Scientist: The target is the conjugative transposon protein TraB, and the binder is a nanobody.
Target sequence: MKLRNRKEPEETMAEMASYAEQYLKPVEIDRRGCVYISKRNHEILCSLIRSINQKGLTIGGYIDNVITEHLEQHKAEINHIYRRERNDLI
Starting binder sequence: QVQLVESGGGSVQAGGSLRLSCAASGRTDNIVLMAWFRQAPGKERENVAVIFVANGATYYAESVKGRFTISRDNAKNTVYLQMNSLKPEDTAVYYCAAAQRDVDSPYPYVYNVYWGQGTQVTVSS

Co-folded model of the target and the binder:
Amino acid sequence: MKLRNRKEPEETMAEMASYAEQYLKPVEIDRRGCVYISKRNHEILCSLIRSINQKGLTIGGYIDNVITEHLEQHKAEINHIYRRERNDLI
Amino acid sequence: QVQLVESGGGSVQAGGSLRLSCAASGRTDNIVLMAWFRQAPGKERENVAVIFVANGATYYAESVKGRFTISRDNAKNTVYLQMNSLKPEDTAVYYCAAAQRDVDSPYPYVYNVYWGQGTQVTVSS
Repeated sequence: MKLRNRKEPEETMAEMASYAEQYLKPVEIDRRGCVYISKRNHEILCSLIRSINQKGLTIGGYIDNVITEHLEQHKAEINHIYRRERNDLI
Repeated sequence: QVQLVESGGGSVQAGGSLRLSCAASGRTDNIVLMAWFRQAPGKERENVAVIFVANGATYYAESVKGRFTISRDNAKNTVYLQMNSLKPEDTAVYYCAAAQRDVDSPYPYVYNVYWGQGTQVTVSS
């Protein structure tokens, strides 16, 4: 069973550009917070960042990029949940 | 809106070297990456190497790692592909490509992709 979703070269170019601009940009983090993530995800990210080998790209920077994009993409949903909790007690 | 012109192709014996050039002209602001693709007869066009404009990071197809080097001249909007230790399997038409952010789109992360006309590389045994 072979899927018909072959990527055209133009789509490949656009996807590489989009991913790099969203997730592979360097991030300067002035004030840092600390959280634990699963060991499995940490090991995957270590391997990924080492393989990419971009100057200025750290695991922390990559994660921060992912979180920033997630918050922006889901801004409306997140704000709805936050405001609903504050407005409706009953 | 962006024109890409490849040069430097030709014929070479196995084990030889060639250097391809790709000059970009026109509206070249907001180019995010430039790349080399190749297409052998009867095969699909495949990515060979990529260079990201903002930070100079590079990517290579596994079949060319260690033999090919992509580079960019920041002052001239020109990308190069240094091809060493050439094999008959490297015979193909080589295409330069660029992805440019569409700044007129109301949506983020929309890109226009441009291609050169290609340059033939032939590696004989």
Everything we say about binding here, structures and outcomes alike, comes from computer predictions and not from measurement. The first mutant joins two mutations, F52Y in CDR2 and A98V in CDR3. How does it compare with the starting design?

Colleague: F52Y + A98V is predicted to leave binding about unchanged, so the starting design stays the running best. F52 rests against the target's A20, and Y52 does the same. At 98, alanine only grazes the target's M13, and so does valine. Tyrosine keeps the aromatic ring, which probably explains why the contact survives. The two mutations came together, so neither can be judged alone.

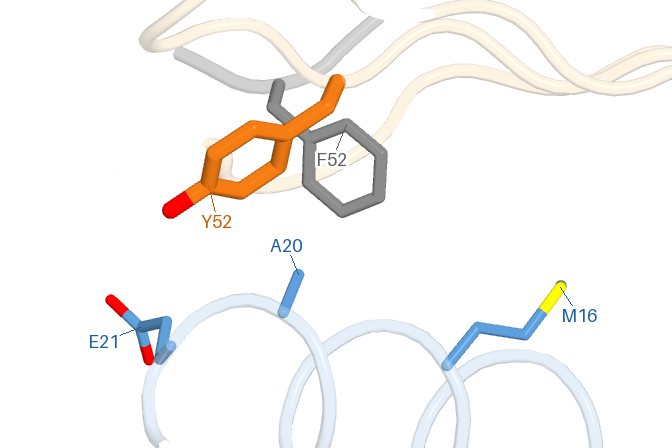
Close-up of F52Y with the target's M16, A20 and E21; the old side chain is gray, the new one orange and the target residues blue. These views use one predicted model apiece and draw its polar contacts as dashes; a bond that most other predictions lack is treated as absent in the text.

Scientist: Next is V113H, late in CDR3. What happens when that valine becomes histidine?

Colleague: Binding is predicted to stay about level, and V113 is kept. Valine touches the target's E10 and M13, and histidine still reaches both. Around it, the binder's Y59 gains contact with the target's M16 and Y109 with S18, while Y111 gains a hydrogen bond to the backbone of S18. The binder's A35 loses its contact with M13. My inference is that histidine, polar but still partly flat and carbon-rich, can sit beside both an acid and a methionine.

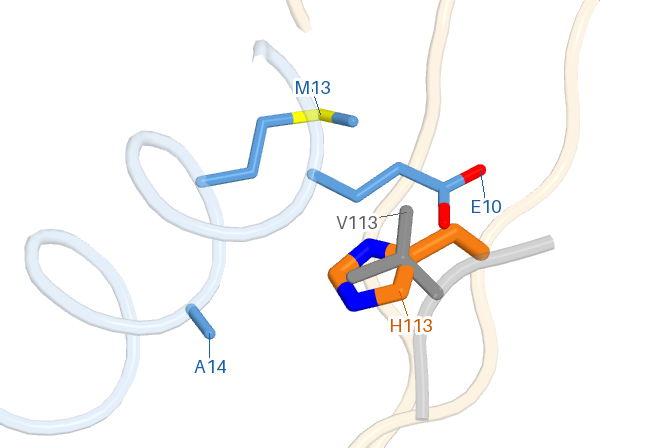
Close-up of V113H with the target's E10, M13 and A14.

Scientist: Now a double mutant, L33F in CDR1 with Y109F in CDR3. Both positions end up with phenylalanine.

Colleague: L33F + Y109F is predicted to weaken binding severely, and neither mutation is carried forward. In the running best, L33 lies against the target's M13, M16 and A17, while Y109 touches E21 and Q22. For the mutant, the model finds no placement reliable enough to read contacts from. That leaves the cause open, and the pair can't be separated here.

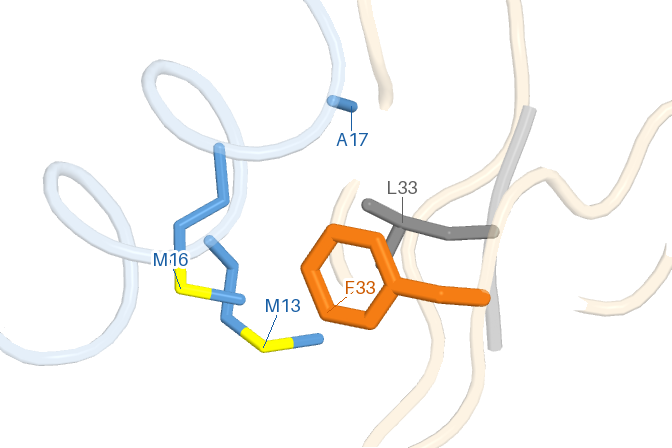
Close-up of L33F with the target's M13, M16 and A17.

Scientist: What about L33I alone, which keeps a branched aliphatic side chain of the same size?

Colleague: It is predicted to make no real difference, so L33 stays. Isoleucine touches the same three helix residues of the target, M13, M16 and A17. The likely reason is simple: size and greasiness are unchanged, and only the branching moves.

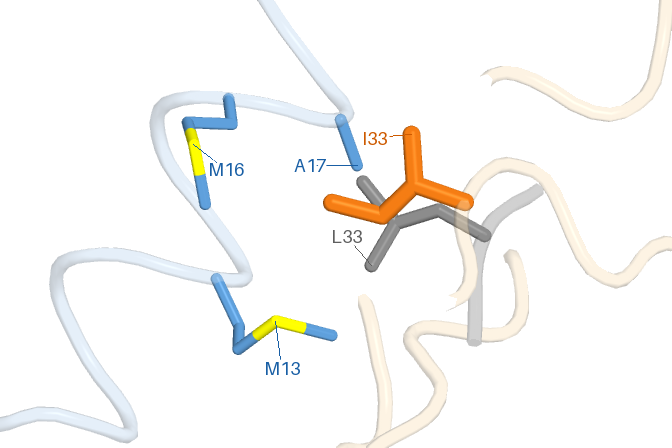
Close-up of L33I with the target's M13, M16 and A17.

Scientist: Its CDR1 neighbor is next: V32I, one methylene larger.

Colleague: V32I is also predicted to bind about as well as the running best, which remains as it was. Valine sits against the target's A17 and the carbon chain of E21, and isoleucine keeps both contacts. The extra bulk seems to be tolerated without adding a new partner.

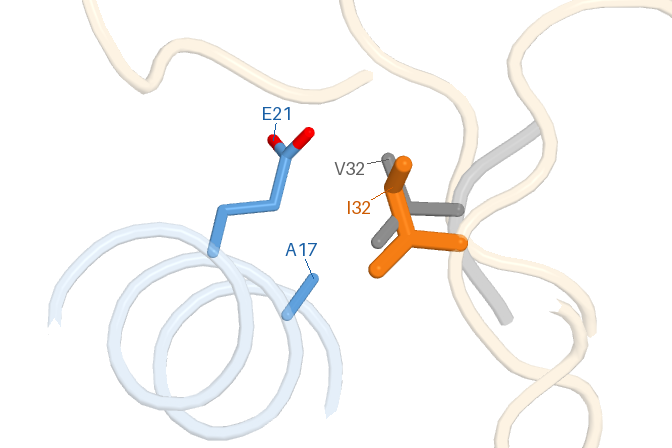
Close-up of V32I with the target's A17 and E21.

Scientist: Then two CDR2 mutations together, N55H + A57G. One adds a ring, and the other strips a side chain to nothing.

Colleague: This mutant is predicted to improve binding, and both mutations are carried forward. N55 and A57 both touch the target's loop residue Q54. H55 keeps that contact, while G57 makes only light contact with I52, N53 and Q54. Nearby, the binder's F52 now reaches the target's L24, and the backbone of T58 hydrogen-bonds with the backbone of I52. A plausible reading is that a smaller residue at 57 lets CDR2 settle closer to the target, but the pair was tested together, so the credit can't be divided.

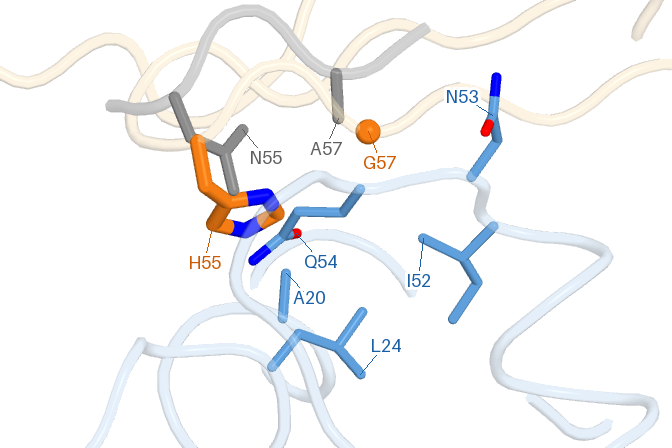
Close-up of N55H + A57G with the target's A20, L24, I52, N53 and Q54.

Scientist: On that new running best, G57V puts a branched side chain at 57, and R101N swaps a charged CDR3 residue for a neutral one.

Colleague: G57V + R101N is predicted to weaken binding, so G57 and R101 both stay. V57 makes fuller contact with the target's I52 and Q54, yet F52 loses L24 and T58 loses its backbone hydrogen bond with I52. At 101, arginine's salt bridge with the target's E21 becomes a hydrogen bond from asparagine, which carries no charge to pair with the acid. Either change could contribute, and this mutant doesn't say which matters more.

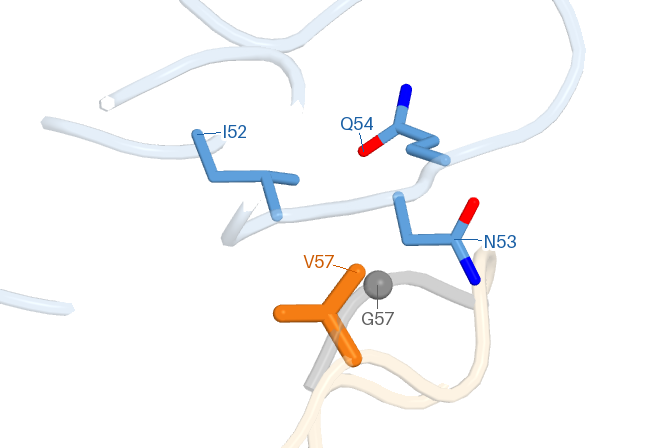
Close-up of G57V with the target's I52, N53 and Q54.

Scientist: R101K tests 101 alone and keeps the positive charge.

Colleague: Binding is predicted to hold steady, and R101 is retained. Lysine forms a salt bridge with the target's E21 just as arginine does, and its chain also lies against that residue. The preserved charge is the probable reason the swap is tolerated.

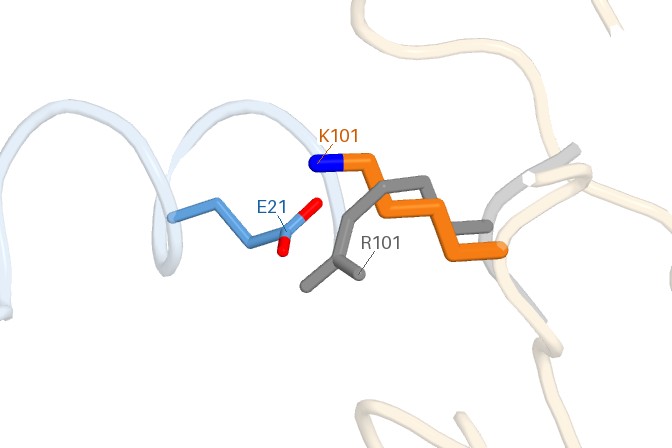
Close-up of R101K with the target's E21.

Scientist: Back to CDR1 with V32N, which is similar in size to valine but polar.

Colleague: V32N is predicted to impair binding, and V32 stays in place. The contact with the target's A17 disappears, and only a faint one with E21 remains. The binder's Y111 also loses its packing against E21, though W115 picks up M13. Since isoleucine was tolerated here, the likely problem is polarity: an amide gains little beside an alanine.

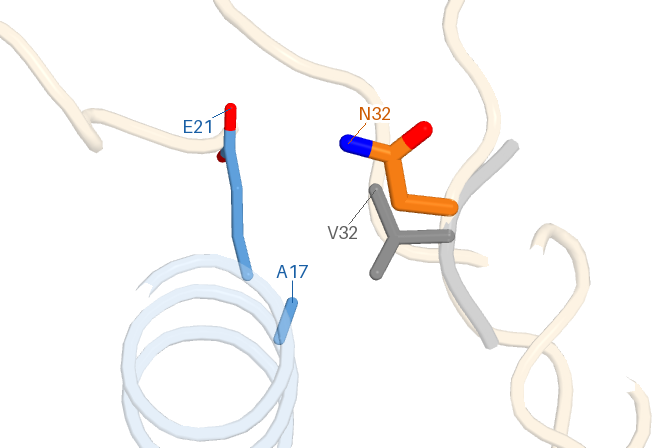
Close-up of V32N with the target's A17 and E21.

Scientist: A97S in CDR3 also introduces polarity, but through a very small side chain.

Colleague: This one is predicted to be neutral, so A97 remains. Both alanine and serine touch the target's M13. Serine is nearly as small as alanine, which probably lets the contact persist.

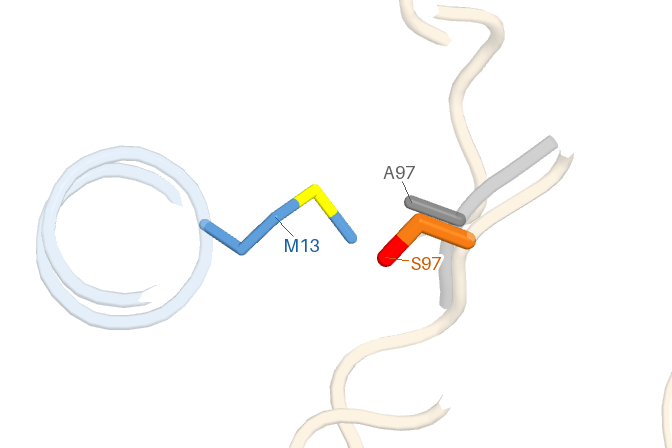
Close-up of A97S with the target's M13.

Scientist: Y59G removes a whole aromatic side chain at the end of CDR2. Does the interface notice?

Colleague: Y59G is predicted to strengthen binding, and it joins N55H and A57G in the running best. Oddly, neither Y59 nor G59 has a lasting contact with the target. Elsewhere, the backbone of H55 gains a hydrogen bond with the backbone of the target's K55, while the binder's A99 loses M13. Those shifts don't clearly account for the gain, so the cause stays uncertain.

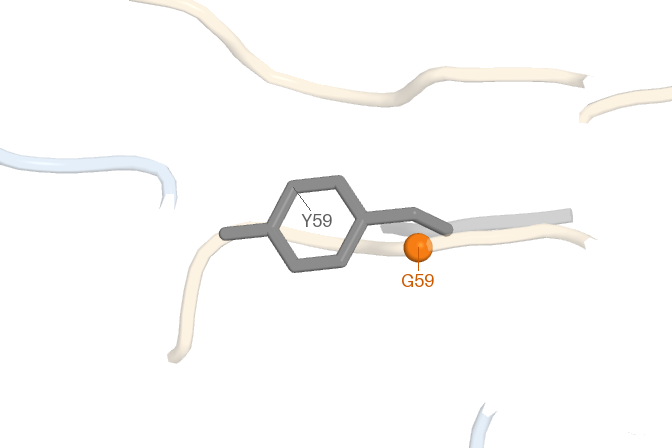
Close-up of Y59G, with no target residue close enough to be drawn.

Scientist: Y111R in CDR3 trades an aromatic ring for a positive charge, and the target's E21 is close by.

Colleague: Y111R is predicted to weaken binding drastically, so Y111 stays. Tyrosine lies against the target's A14, A17, S18 and E21 and hydrogen-bonds to E21. Arginine keeps no lasting contact at all. The binder's Y109 also lets go of E21 and Q22, and H55 loses its backbone hydrogen bond with K55. I infer that the broad ring matters on this small-residue stretch of helix, and that a charge opposite to E21 doesn't replace it.

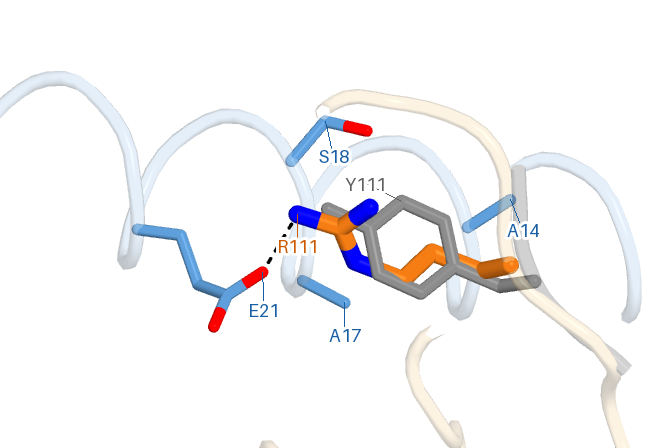
Close-up of Y111R with the target's A14, A17, S18 and E21.

Scientist: Position 52 returns with F52L, aliphatic instead of aromatic.

Colleague: F52L is predicted to improve binding and is carried forward. Phenylalanine touches the target's A20 and L24, and leucine touches the same two. The contact list therefore doesn't explain the gain. Leucine's smaller, flexible side chain may simply fit this greasy patch better, but that is a guess.

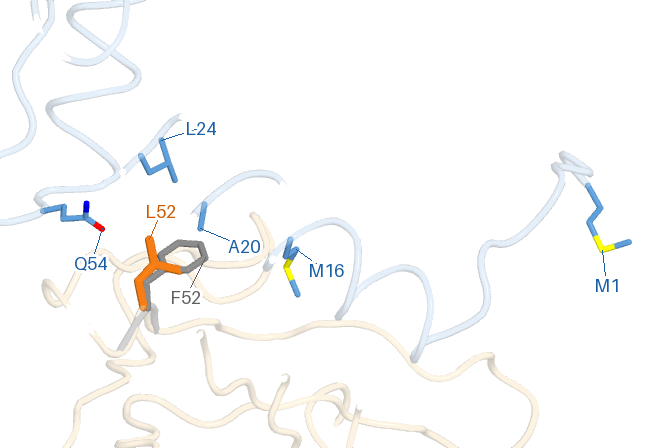
Close-up of F52L with the target's M1, M16, A20, L24 and Q54.

Scientist: Y109R makes the tyrosine-to-arginine swap again, this time two residues before Y111.

Colleague: Here binding is predicted to be roughly the same, and Y109 is kept. Tyrosine touches the target's E21 and Q22, whereas arginine touches S18 and Q22. Arginine's long chain can probably find alternative contacts on this more polar part of the surface.

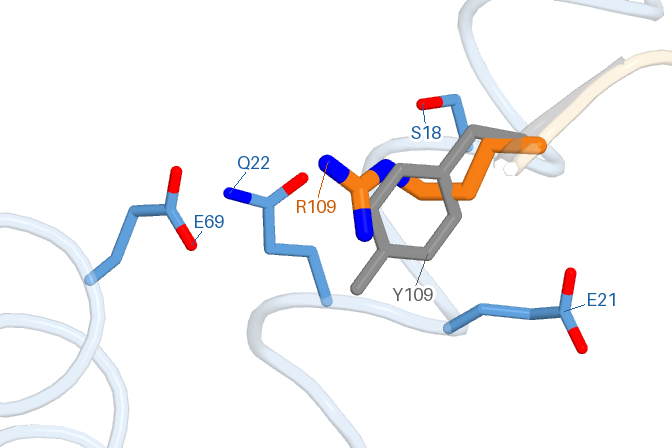
Close-up of Y109R with the target's S18, E21, Q22 and E69.

Scientist: G57F then puts a large ring where the running best has no side chain.

Colleague: G57F is predicted to weaken binding greatly, so G57 stays. F57 does gain contact with the target's S51 and I52, and H55 gains a hydrogen bond to Q54. In exchange, L52 loses L24, and H55 loses both P26 and its backbone hydrogen bond with K55. The ring's bulk probably pushes CDR2 out of its favorable position.

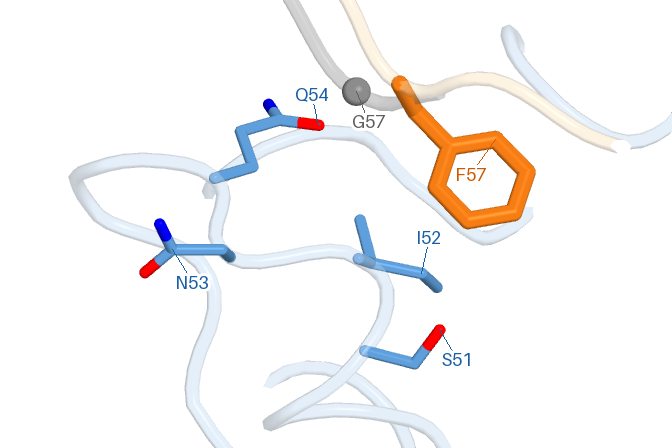
Close-up of G57F with the target's S51, I52, N53 and Q54.

Scientist: And L33F by itself, on the current running best?

Colleague: L33F alone is predicted to weaken binding, and L33 stays. Phenylalanine still touches the target's M13, M16 and A17, so the contacts don't reveal the fault. Isoleucine was tolerated here, so the larger ring may fit poorly. The earlier double mutant fell further, but it was tested on a different background, so Y109F can't be blamed for the difference.

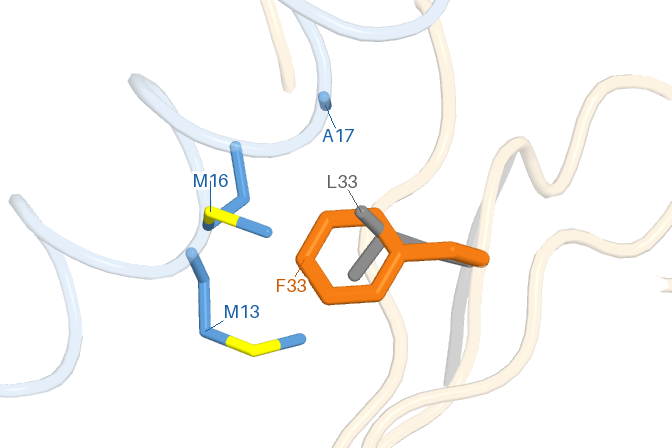
Close-up of L33F with the target's M13, M16 and A17.

Scientist: So which design leads overall, and what does it carry?

Colleague: The best one is the starting design plus F52L, N55H, A57G and Y59G, all in CDR2. It is predicted to bind far better than the start, though the modelled interface earns only moderate confidence.
Final binder sequence: QVQLVESGGGSVQAGGSLRLSCAASGRTDNIVLMAWFRQAPGKERENVAVILVAHGGTGYAESVKGRFTISRDNAKNTVYLQMNSLKPEDTAVYYCAAAQRDVDSPYPYVYNVYWGQGTQVTVSS

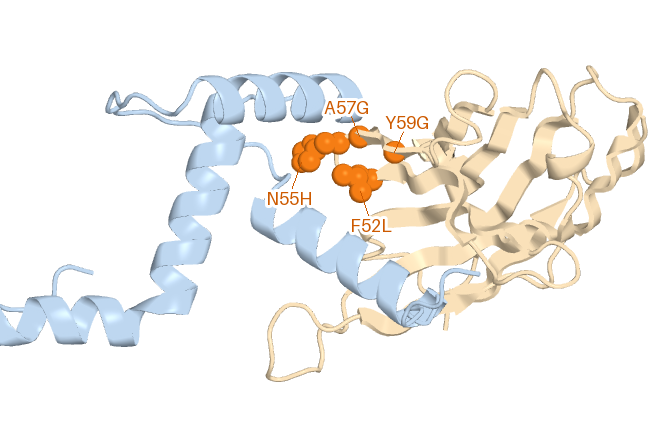
The whole final complex, with the target in pale blue, the binder in pale orange and the side chains that differ from the start as orange spheres.

Scientist: What does this target want from a binder, then?

Colleague: The predictions favor a greasy center against the helix bearing M13, M16 and A17. Position 33 suits leucine or isoleucine, not phenylalanine. Position 32 suits valine or isoleucine, not asparagine. Position 111 wants its tyrosine, which covers A14, A17 and S18 and hydrogen-bonds to E21; arginine there is heavily penalized.

Around that center, a positive charge at 101 pairs with E21, and arginine and lysine serve equally well. Losing the charge may hurt, but asparagine was tried only alongside G57V. Positions 97, 109 and 113 look more forgiving: serine, arginine and histidine, respectively, are tolerated.

In CDR2, the predictions favor leucine at 52, facing A20 and L24, and glycine at 59, for reasons the contacts leave unclear. Glycine at 57 looks valuable because phenylalanine there is strongly disfavored, and valine also did poorly, though in a pair. Histidine at 55 touches P26 and Q54, but it arrived with A57G, so its own share is unknown. The thing to avoid is bulk at 57: it can add contacts of its own while costing its neighbors theirs.